# Reading the interface between a nanobody and translation initiation factor IF-2

The target is IF-2 from a marine sediment metagenome, possibly a single domain of it: MGIRHYNIIYNLVDDVDKALKGMLEPSYVEVIDGRAEVRAIFSAGRKEKAAGVHVTEGKATRGVSTRLRRGEQVVVESVVSSLRRFKDNVKEVSAGYECGVVIEDFNEFQVGDILEFFRREKAS

The starting nanobody, numbered sequentially along its chain, is: QVQLQESGGGLVQAGGSLRLSCAASGSIASEYMMTWYRQAPGKQREWVATMDNNDRKAYASSVEGRFTLSRDNAKNTVYLQMNSLKPEDTAVYYCNLFTLASQYWGQGTQVTVSS

Here is the predicted structure of the unmutated complex.
């Protein structure tokens, strides 16, 4: 009786503490801004590679988070460090257009890879 | 400066075959992607297939297994072999050359597949 009641009260206090910590730490949701498919691989400097992509949905944006999918696998999550159309470094590229994408600290692109561009926003 | 010239379009019966050519002239960068797009009347331009300078290839699901990319480097020409053609393949086919510095379009070639 004492141990069982004590454990129940302890569990309730712990549950309240977890709920309060959840209320104080913001929860985030991912918002997918766009997707692109890798169709070519370019040299982008000394040892860097750029993916030549076609933006298939939404937009590609420089400086946002990106996830590279290869089939069902997530190969890397990182940041878009460079986004180029022709000679220009651009901030964003809309669906229907091609661009060069450099991902921070990643160079092992393959044709057919899918890039997802996303942001994390606070949940309500 | 690069110029692209498509050729090989025409009228063909369903189930037939055509080979499109995209000949490039001018100063072509060593790294590029060559893409075929198509556009049917009243529809948006649709991606068909892409080949890079290392013969890495990708195809739209609607054409995979029927269309094949190849290249003749001596002629600076990319080919699209189109087999088992369907009426829904009817469109103007455009080639596109993309480099990190620039992009170029051909004028297009008409493909018409009759039932």
């Amino acid at each position: 009786m004492g141990i069982r009641h004590y454990n129940i009260i302890y569990n309730l206090v712990d549950d309240v503490d977890k709920a309060l910590k959840g209320m104080l730490e913001p929860s985030y949701v991912e918002v997918i801004d766009g997707r692109a498919e890798v169709r070519a691989i370019f040299s982008a400097g000394r040892k860097e590679k750029a993916a030549g992509v076609h933006v298939t949905e939404g937009k590609a944006t420089r400086g946002v988070s990106t996830r590279l999918r290869r089939g069902e696998q997530v190969v890397v999550e990182s940041v878009v460090s460079s986004l180029r159309r022709f000679k220009d470094n651009v901030k964003e590229v809309s669906a229907g257009y091609e661009c060069g994408v450099v991902i921070e600290d990643f160079n092992e692109f393959q044709v057919g890879d899918i890039l997802e561009f996303f942001r994390r926003e606070k949940a309500s | 400066q690069v110029q692209l010239q498509e050729s090989g379009g025409g009228l063909v019966q369903a189930g037939g075959s055509l080979r499109l050519s995209c000949a490039a002239s001018g100063s072509i960068a060593s790294e590029y992607m060559m893409t075929w797009y198509r556009q049917a009347p009243g529809k948006q331009r649709e991606w068909v297939a892409t080949m890079d300078n290392n013969d890495r290839k990708a195809y739209a699901s609607s054409v995979e297994g029927r269309f094949t990319l190849s290249r003749d480097n001596a002629k600076n020409t990319v080919y699209l072999q189109m087999n088992s053609l369907k009426p829904e393949d009817t469109a103007v086919y455009y080639c596109n050359l993309f480099t990190l510095a620039s992009q170029y379009w051909g004028q297009g070639t008409q493909v018409t597949v009759s039932s």

The site is mostly strands, with an adjoining loop at target residues 85 to 87. The binder's CDR3 uses Phe98 and Leu100 to cover target Phe42, and Phe98 and Gln103 to cover target Phe86. From CDR1, Glu31 hydrogen bonds to target Ser43 and Met33 lies over target Arg39 and Ala40. CDR2 and the framework also meet this stretch, while binder Tyr37 hydrogen bonds to target His54 and Glu98.

All structures and binding effects here are computational predictions, with no experimental measurements behind them.

## The CDR2 edge and the loops around Phe42 and Phe86

Trial 1, N54Y, is predicted to weaken binding relative to the starting design. Binder Asn54 in CDR2 has no stable contact to lose, and the tyrosine variant cannot be placed reliably on the target, so the cause is unclear.

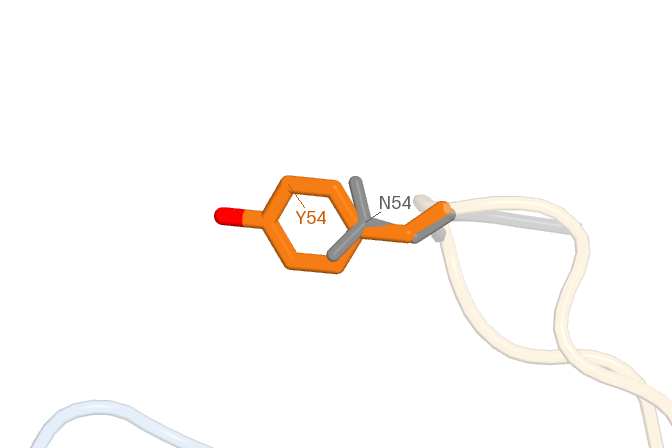
N54Y, with no target residue near enough to draw; close-ups show old side chains in gray, new ones in orange and target residues in blue. Only one of the repeated predictions is pictured each time, with dashes for its possible hydrogen bonds; the text goes by what most predictions agree on, which may be fewer bonds.

Trial 2, E31I+F98M+L100I+A101E, ranks far worse. It removes binder Glu31's hydrogen bonds to target Ser43 and changes both CDR3 side chains covering target Phe42. Any of these could matter, but no dependable pose emerges, and the swaps cannot be separated.

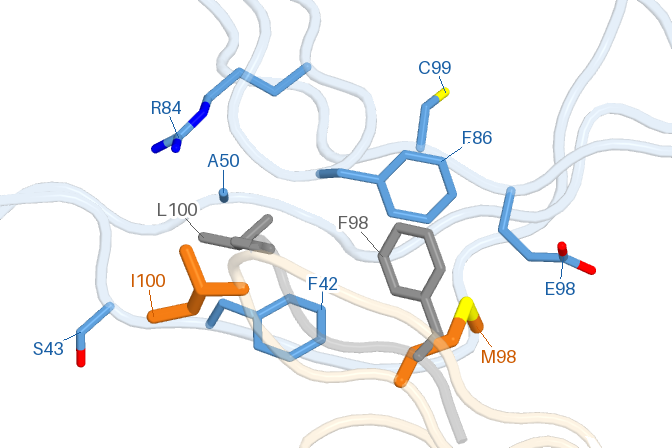
L100I and F98M, laid onto the earlier design's pose, near target Phe42, Phe86 and Glu98.

In trial 3, A101W, predicted binding is reduced. Binder Ala101 only grazes target Phe86 and Lys87. A bulky indole may be hard to accommodate there, though the variant's pose is too uncertain to confirm that.

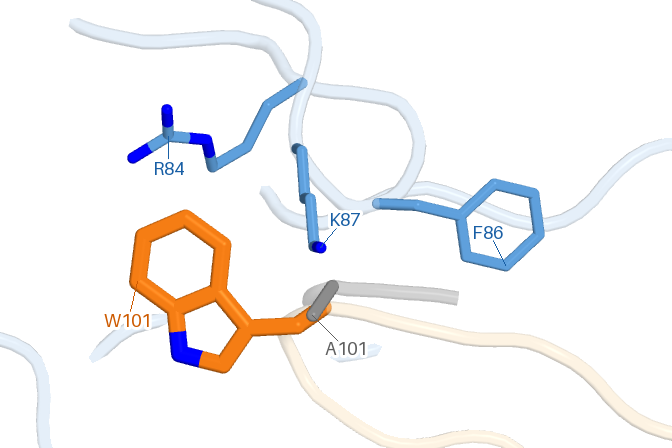
A101W beside target Arg84, Phe86 and Lys87.

Trial 4, A101D, leaves predicted binding essentially unchanged. The aspartate gains a salt bridge to target Arg84 and a backbone hydrogen bond with target Lys87, while binder Tyr37 loses its packing against target His54. The cost of stripping water from the charges may offset the gain. The starting design remains the reference.

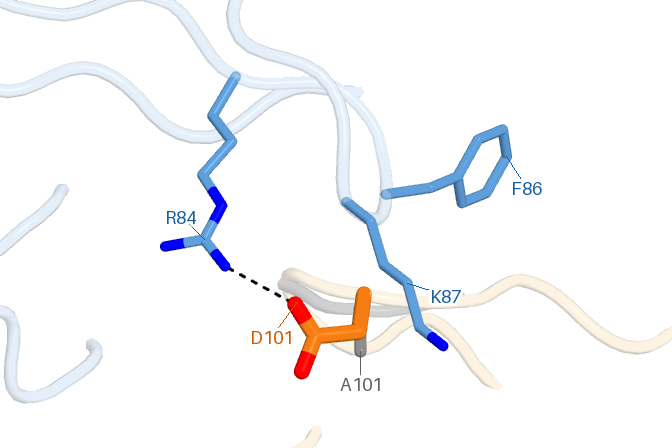
A101D with target Arg84, Phe86 and Lys87.

Trial 5, Y32T+L100K, is predicted to bind far worse. Binder Tyr32 has only a light touch on target Ala40 and Phe42, whereas Leu100 packs against that phenylalanine. Putting a charge on this hydrophobic surface is the likelier problem, but the swaps come together and yield no trustworthy pose.

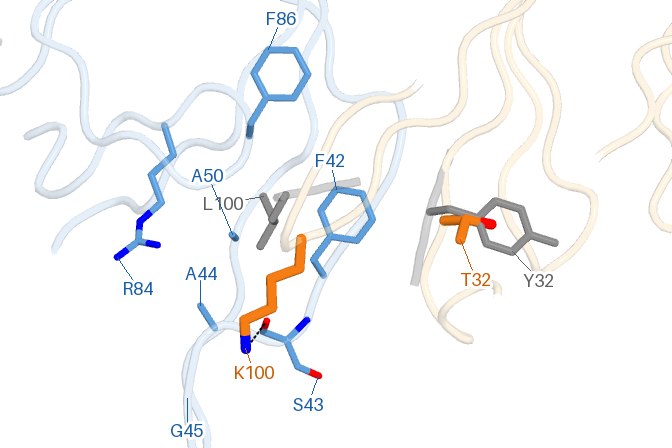
L100K and Y32T near target Phe42, Ala50, Arg84 and Phe86.

## CDR2 along the Arg39 strand

Trial 6, D52N, is predicted to strengthen binding. Binder Asp52 simply rests on target Ala40; asparagine keeps that contact and adds a hydrogen bond to the backbone of target Arg39. Its amide can donate to a backbone carbonyl, which a carboxylate cannot, and this plausibly explains the gain, although nearby packing also shifts. D52N is carried forward.

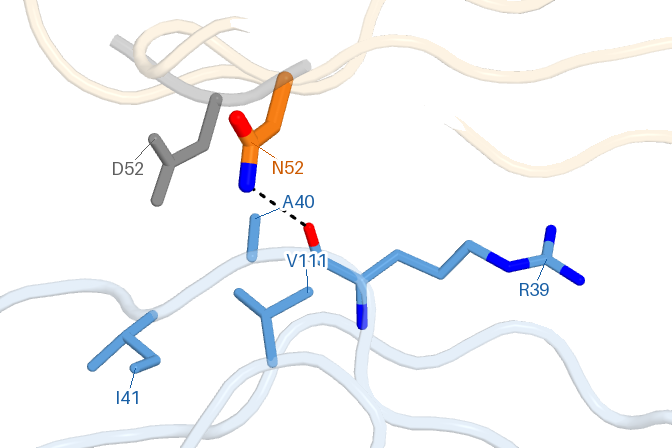
D52N alongside target Arg39, Ala40 and Ile41.

With trial 7, R56K+A58T, predicted binding is improved. Binder Lys56 lies against target Val111 as the arginine did, and Thr58 only brushes target Arg39, where alanine packed. Binder Glu31 gains packing on target Ser43, but other contacts slip away, so there is no clear explanation. Both swaps join the best design so far.

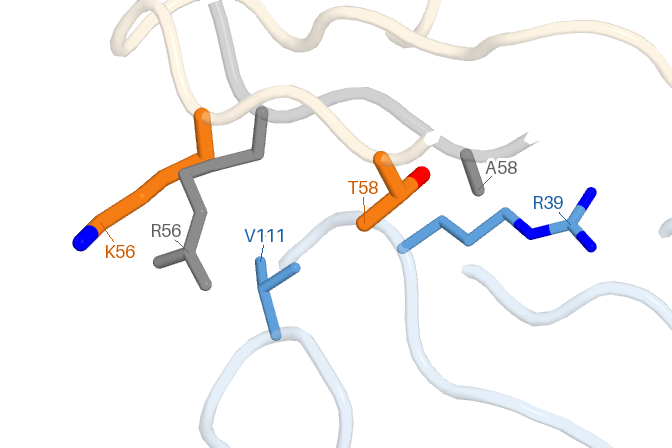
R56K and A58T near target Arg39 and Val111.

## CDR3 and the Arg84 to Lys87 segment

Trial 8, S102A, ranks about the same. Either side chain at this binder position scarcely reaches target Phe86, so the hydroxyl seems dispensable. Binder Thr58 picks up a hydrogen bond to target Arg39 without evident benefit, and the swap is not kept.

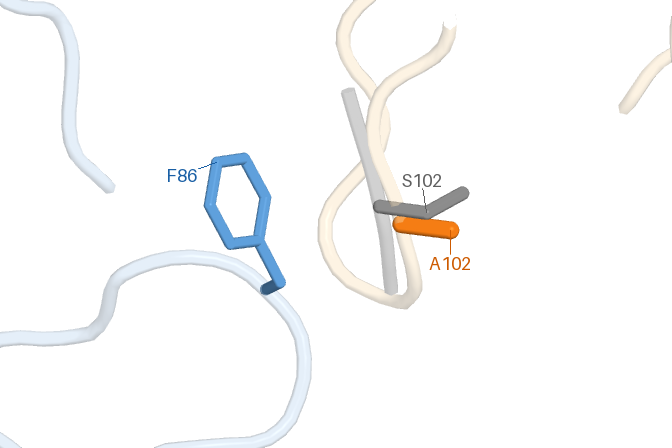
S102A next to target Phe86.

Trial 9, F98M+L100I+S102Y+Q103F, is predicted to weaken binding sharply. Binder Met98 still meets target Phe42 and Cys99, but loses the ring's contacts with target Phe86 and Glu98. Ile100 keeps target Phe42 and loses Ala50. Binder Phe103 adds packing on target Arg85, while Tyr102 remains peripheral. Thinner packing at the center is a reasonable suspect, though no swap is isolated.

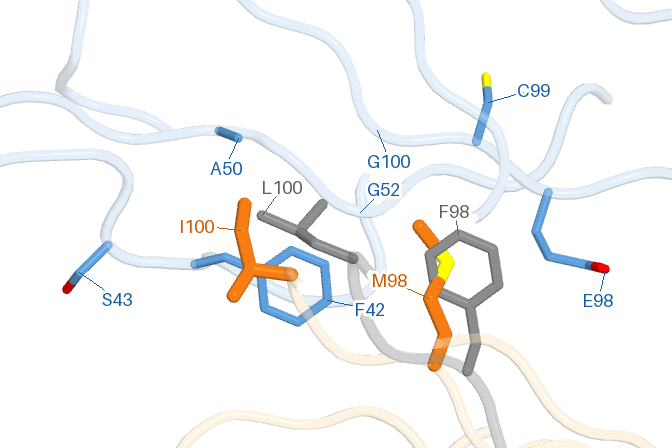
L100I and F98M near target Phe42, Ala50, Glu98 and Cys99.

Trial 10, A29P+T99S+S102A+Q103E, is predicted to bind better. Binder Glu103 keeps glutamine's packing on target Phe86 and adds a salt bridge to target Arg85, despite sitting near the like charge of target Glu98. Binder Pro29 has no lasting contact, Ser99 and Ala102 only skim target Phe86, and Met33 now reaches target Phe42. The salt bridge is an attractive explanation, but the credit belongs to the group, and all four swaps are carried forward.

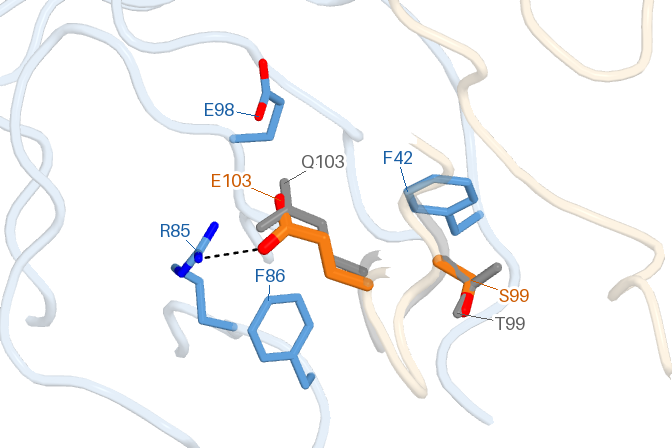
Q103E and T99S with target Phe42, Arg85, Phe86 and Glu98.

In trial 11, L100W+A101E, predicted binding is reduced. Binder Trp100 spreads beyond target Phe42 onto Ala44, Ala50, Arg84, Gly100 and Val102, and makes a backbone hydrogen bond to that arginine. Binder Glu101 forms a salt bridge with it too. This richer interface does not explain the decline; strain from fitting the large ring is one possibility.

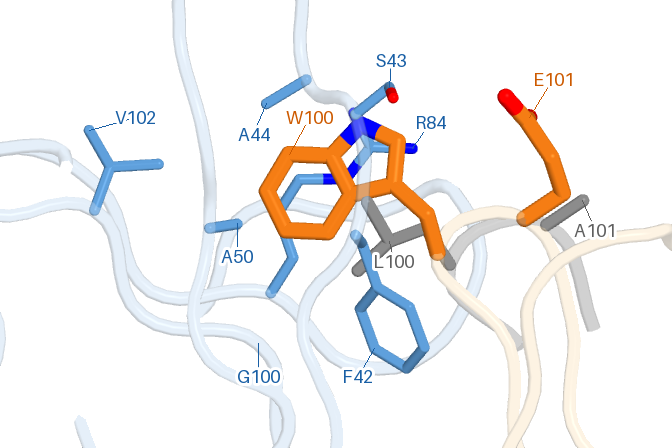
L100W and A101E among target Phe42, Ala44, Ala50 and Arg84.

Trial 12, L100W+A101D, ranks worse than the best design so far. The tryptophan covers the same surface, and the shorter acid also pairs with target Arg84. Because A101D alone was neutral in the starting design, suspicion falls on the tryptophan, although the background has since changed.

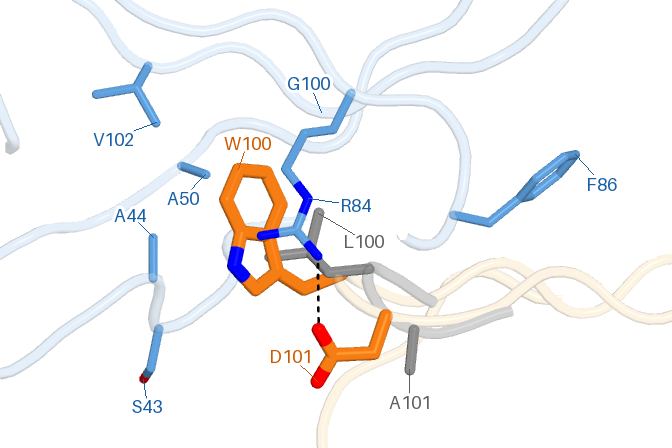
L100W and A101D near target Ala50, Arg84 and Phe86.

## CDR1 and the Phe42 patch

Trial 13, M34L, leaves predicted binding much as it was. Neither side chain at this CDR1 position has a consistent contact with the target, which fits a conservative swap having little effect. Met34 stays.

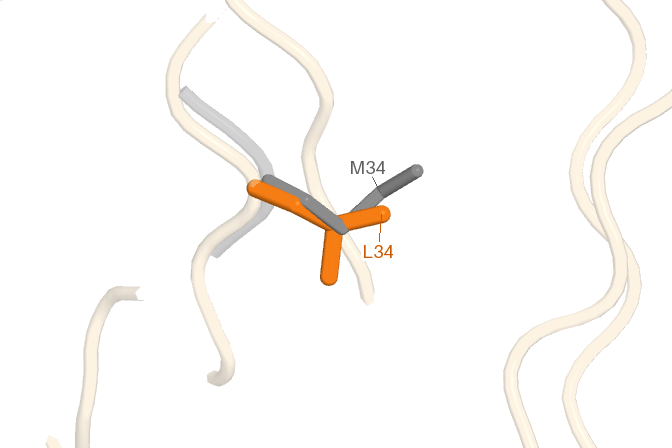
M34L, with no target residue close enough to be drawn.

Trial 14, L100G, is predicted to bind much worse. Without a side chain, the binder residue hardly touches target Phe42. Binder Met33 also loses its packing there, and Tyr37 its packing on target Glu98. The leucine probably both covers the ring and steadies its surroundings, while glycine may loosen the loop.

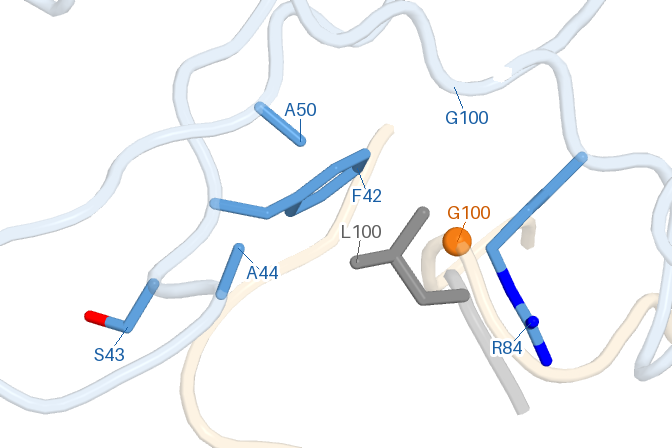
L100G near target Phe42, Ala44, Ala50 and Arg84.

## The Arg39 to Phe42 strand

Trial 15, N52S+T58A, ranks far worse. Binder Ser52 still rests on target Ala40 but lacks the hydrogen bond to the Arg39 backbone, perhaps being too short. Binder Ala58 gives up packing on that arginine. New backbone hydrogen bonds from binder Leu100 to target Phe86 and Lys87 do not compensate. This supports a role for Asn52 without isolating it.

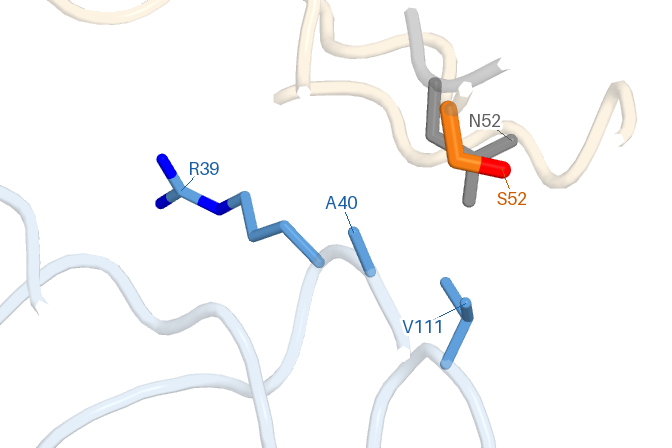
N52S beside target Arg39, Ala40 and Val111.

Trial 16, Y32W+T58S+S99T+A102L, is predicted to weaken binding. Dropping a methyl group at binder position 58 reduces packing on target Arg39 to a glancing contact, and binder Met33 loses target Phe42. The larger residues at binder positions 32, 99 and 102 stay marginal. The lost packing may be responsible, but no single swap can be blamed.

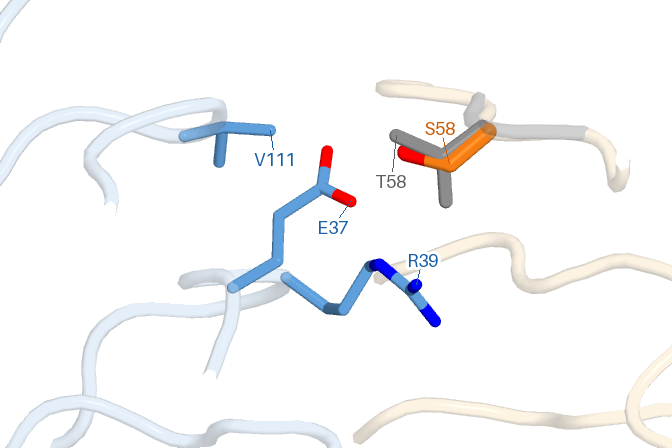
T58S near target Glu37, Arg39 and Val111.

In trial 17, N54Y, predicted binding is about unchanged. The tyrosine now hydrogen bonds to the backbone of target Ile41, and binder Leu100 gains a backbone bond with target Phe86, yet there is no net benefit and the swap is left out. The contrast with trial 1 suggests that its effect depends on the surrounding sequence.

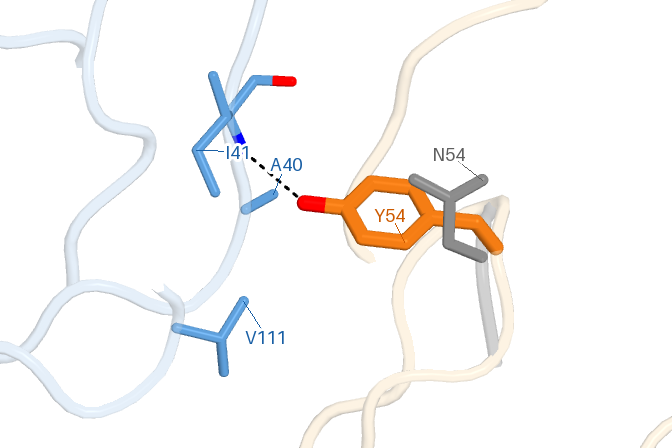
N54Y with target Ala40, Ile41 and Val111.

Trial 18, L100I, is predicted to weaken binding greatly. Isoleucine packs against target Phe42 just as leucine does, so the contacts alone do not explain it. Branching closer to the backbone may disturb the loop or the fit against the ring. This swap could therefore have contributed to trials 2 and 9.

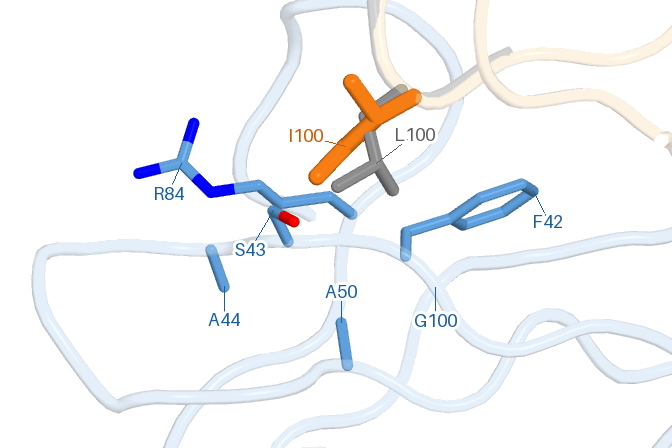
L100I near target Phe42, Ala44, Ala50 and Arg84.

## What this target wants from a binder

The best design overall comes from trial 10 and carries A29P+D52N+R56K+A58T+T99S+S102A+Q103E. It is predicted to bind far better than the start, with a confidently modelled interface: QVQLQESGGGLVQAGGSLRLSCAASGSIPSEYMMTWYRQAPGKQREWVATMNNNDKKTYASSVEGRFTLSRDNAKNTVYLQMNSLKPEDTAVYYCNLFSLAAEYWGQGTQVTVSS

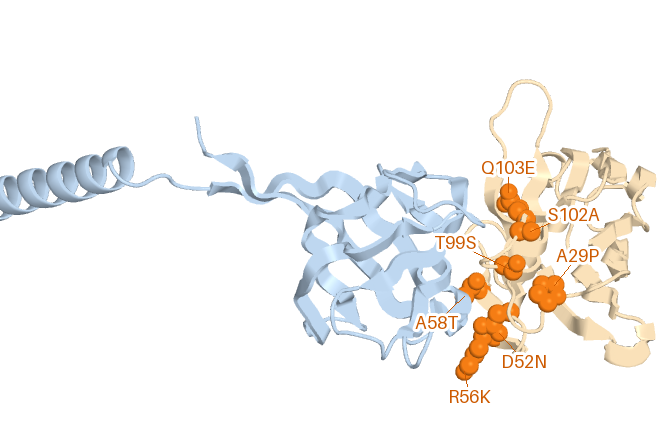
The final complex, with the target in pale blue, the binder in pale orange and side chains that differ from the start as orange spheres.

The predictions favor hydrophobic cover for target Phe42 and Phe86, supplied by binder Phe98, Leu100 and Met33. Shape appears crucial at position 100: glycine and isoleucine each rank far worse alone, and every variant with lysine or tryptophan also falls. Phe98 is worth keeping, though it is only ever replaced alongside other swaps.

Along the target's Arg39 strand, the predictions favor a neutral hydrogen bond donor of asparagine's reach at binder position 52. Binder Thr58 against target Arg39, Lys56 against Val111 and an acid at 103 facing Arg85 all have support as parts of groups. Binder Glu31 and Tyr37 retain polar contacts with target Ser43 and Glu98, but neither is tested alone.

Avoid tryptophan at binder position 101, and do not count extra contacts as progress: neither a salt bridge to target Arg84 nor a hydrogen bond to the target's Ile41 backbone improves predicted binding here.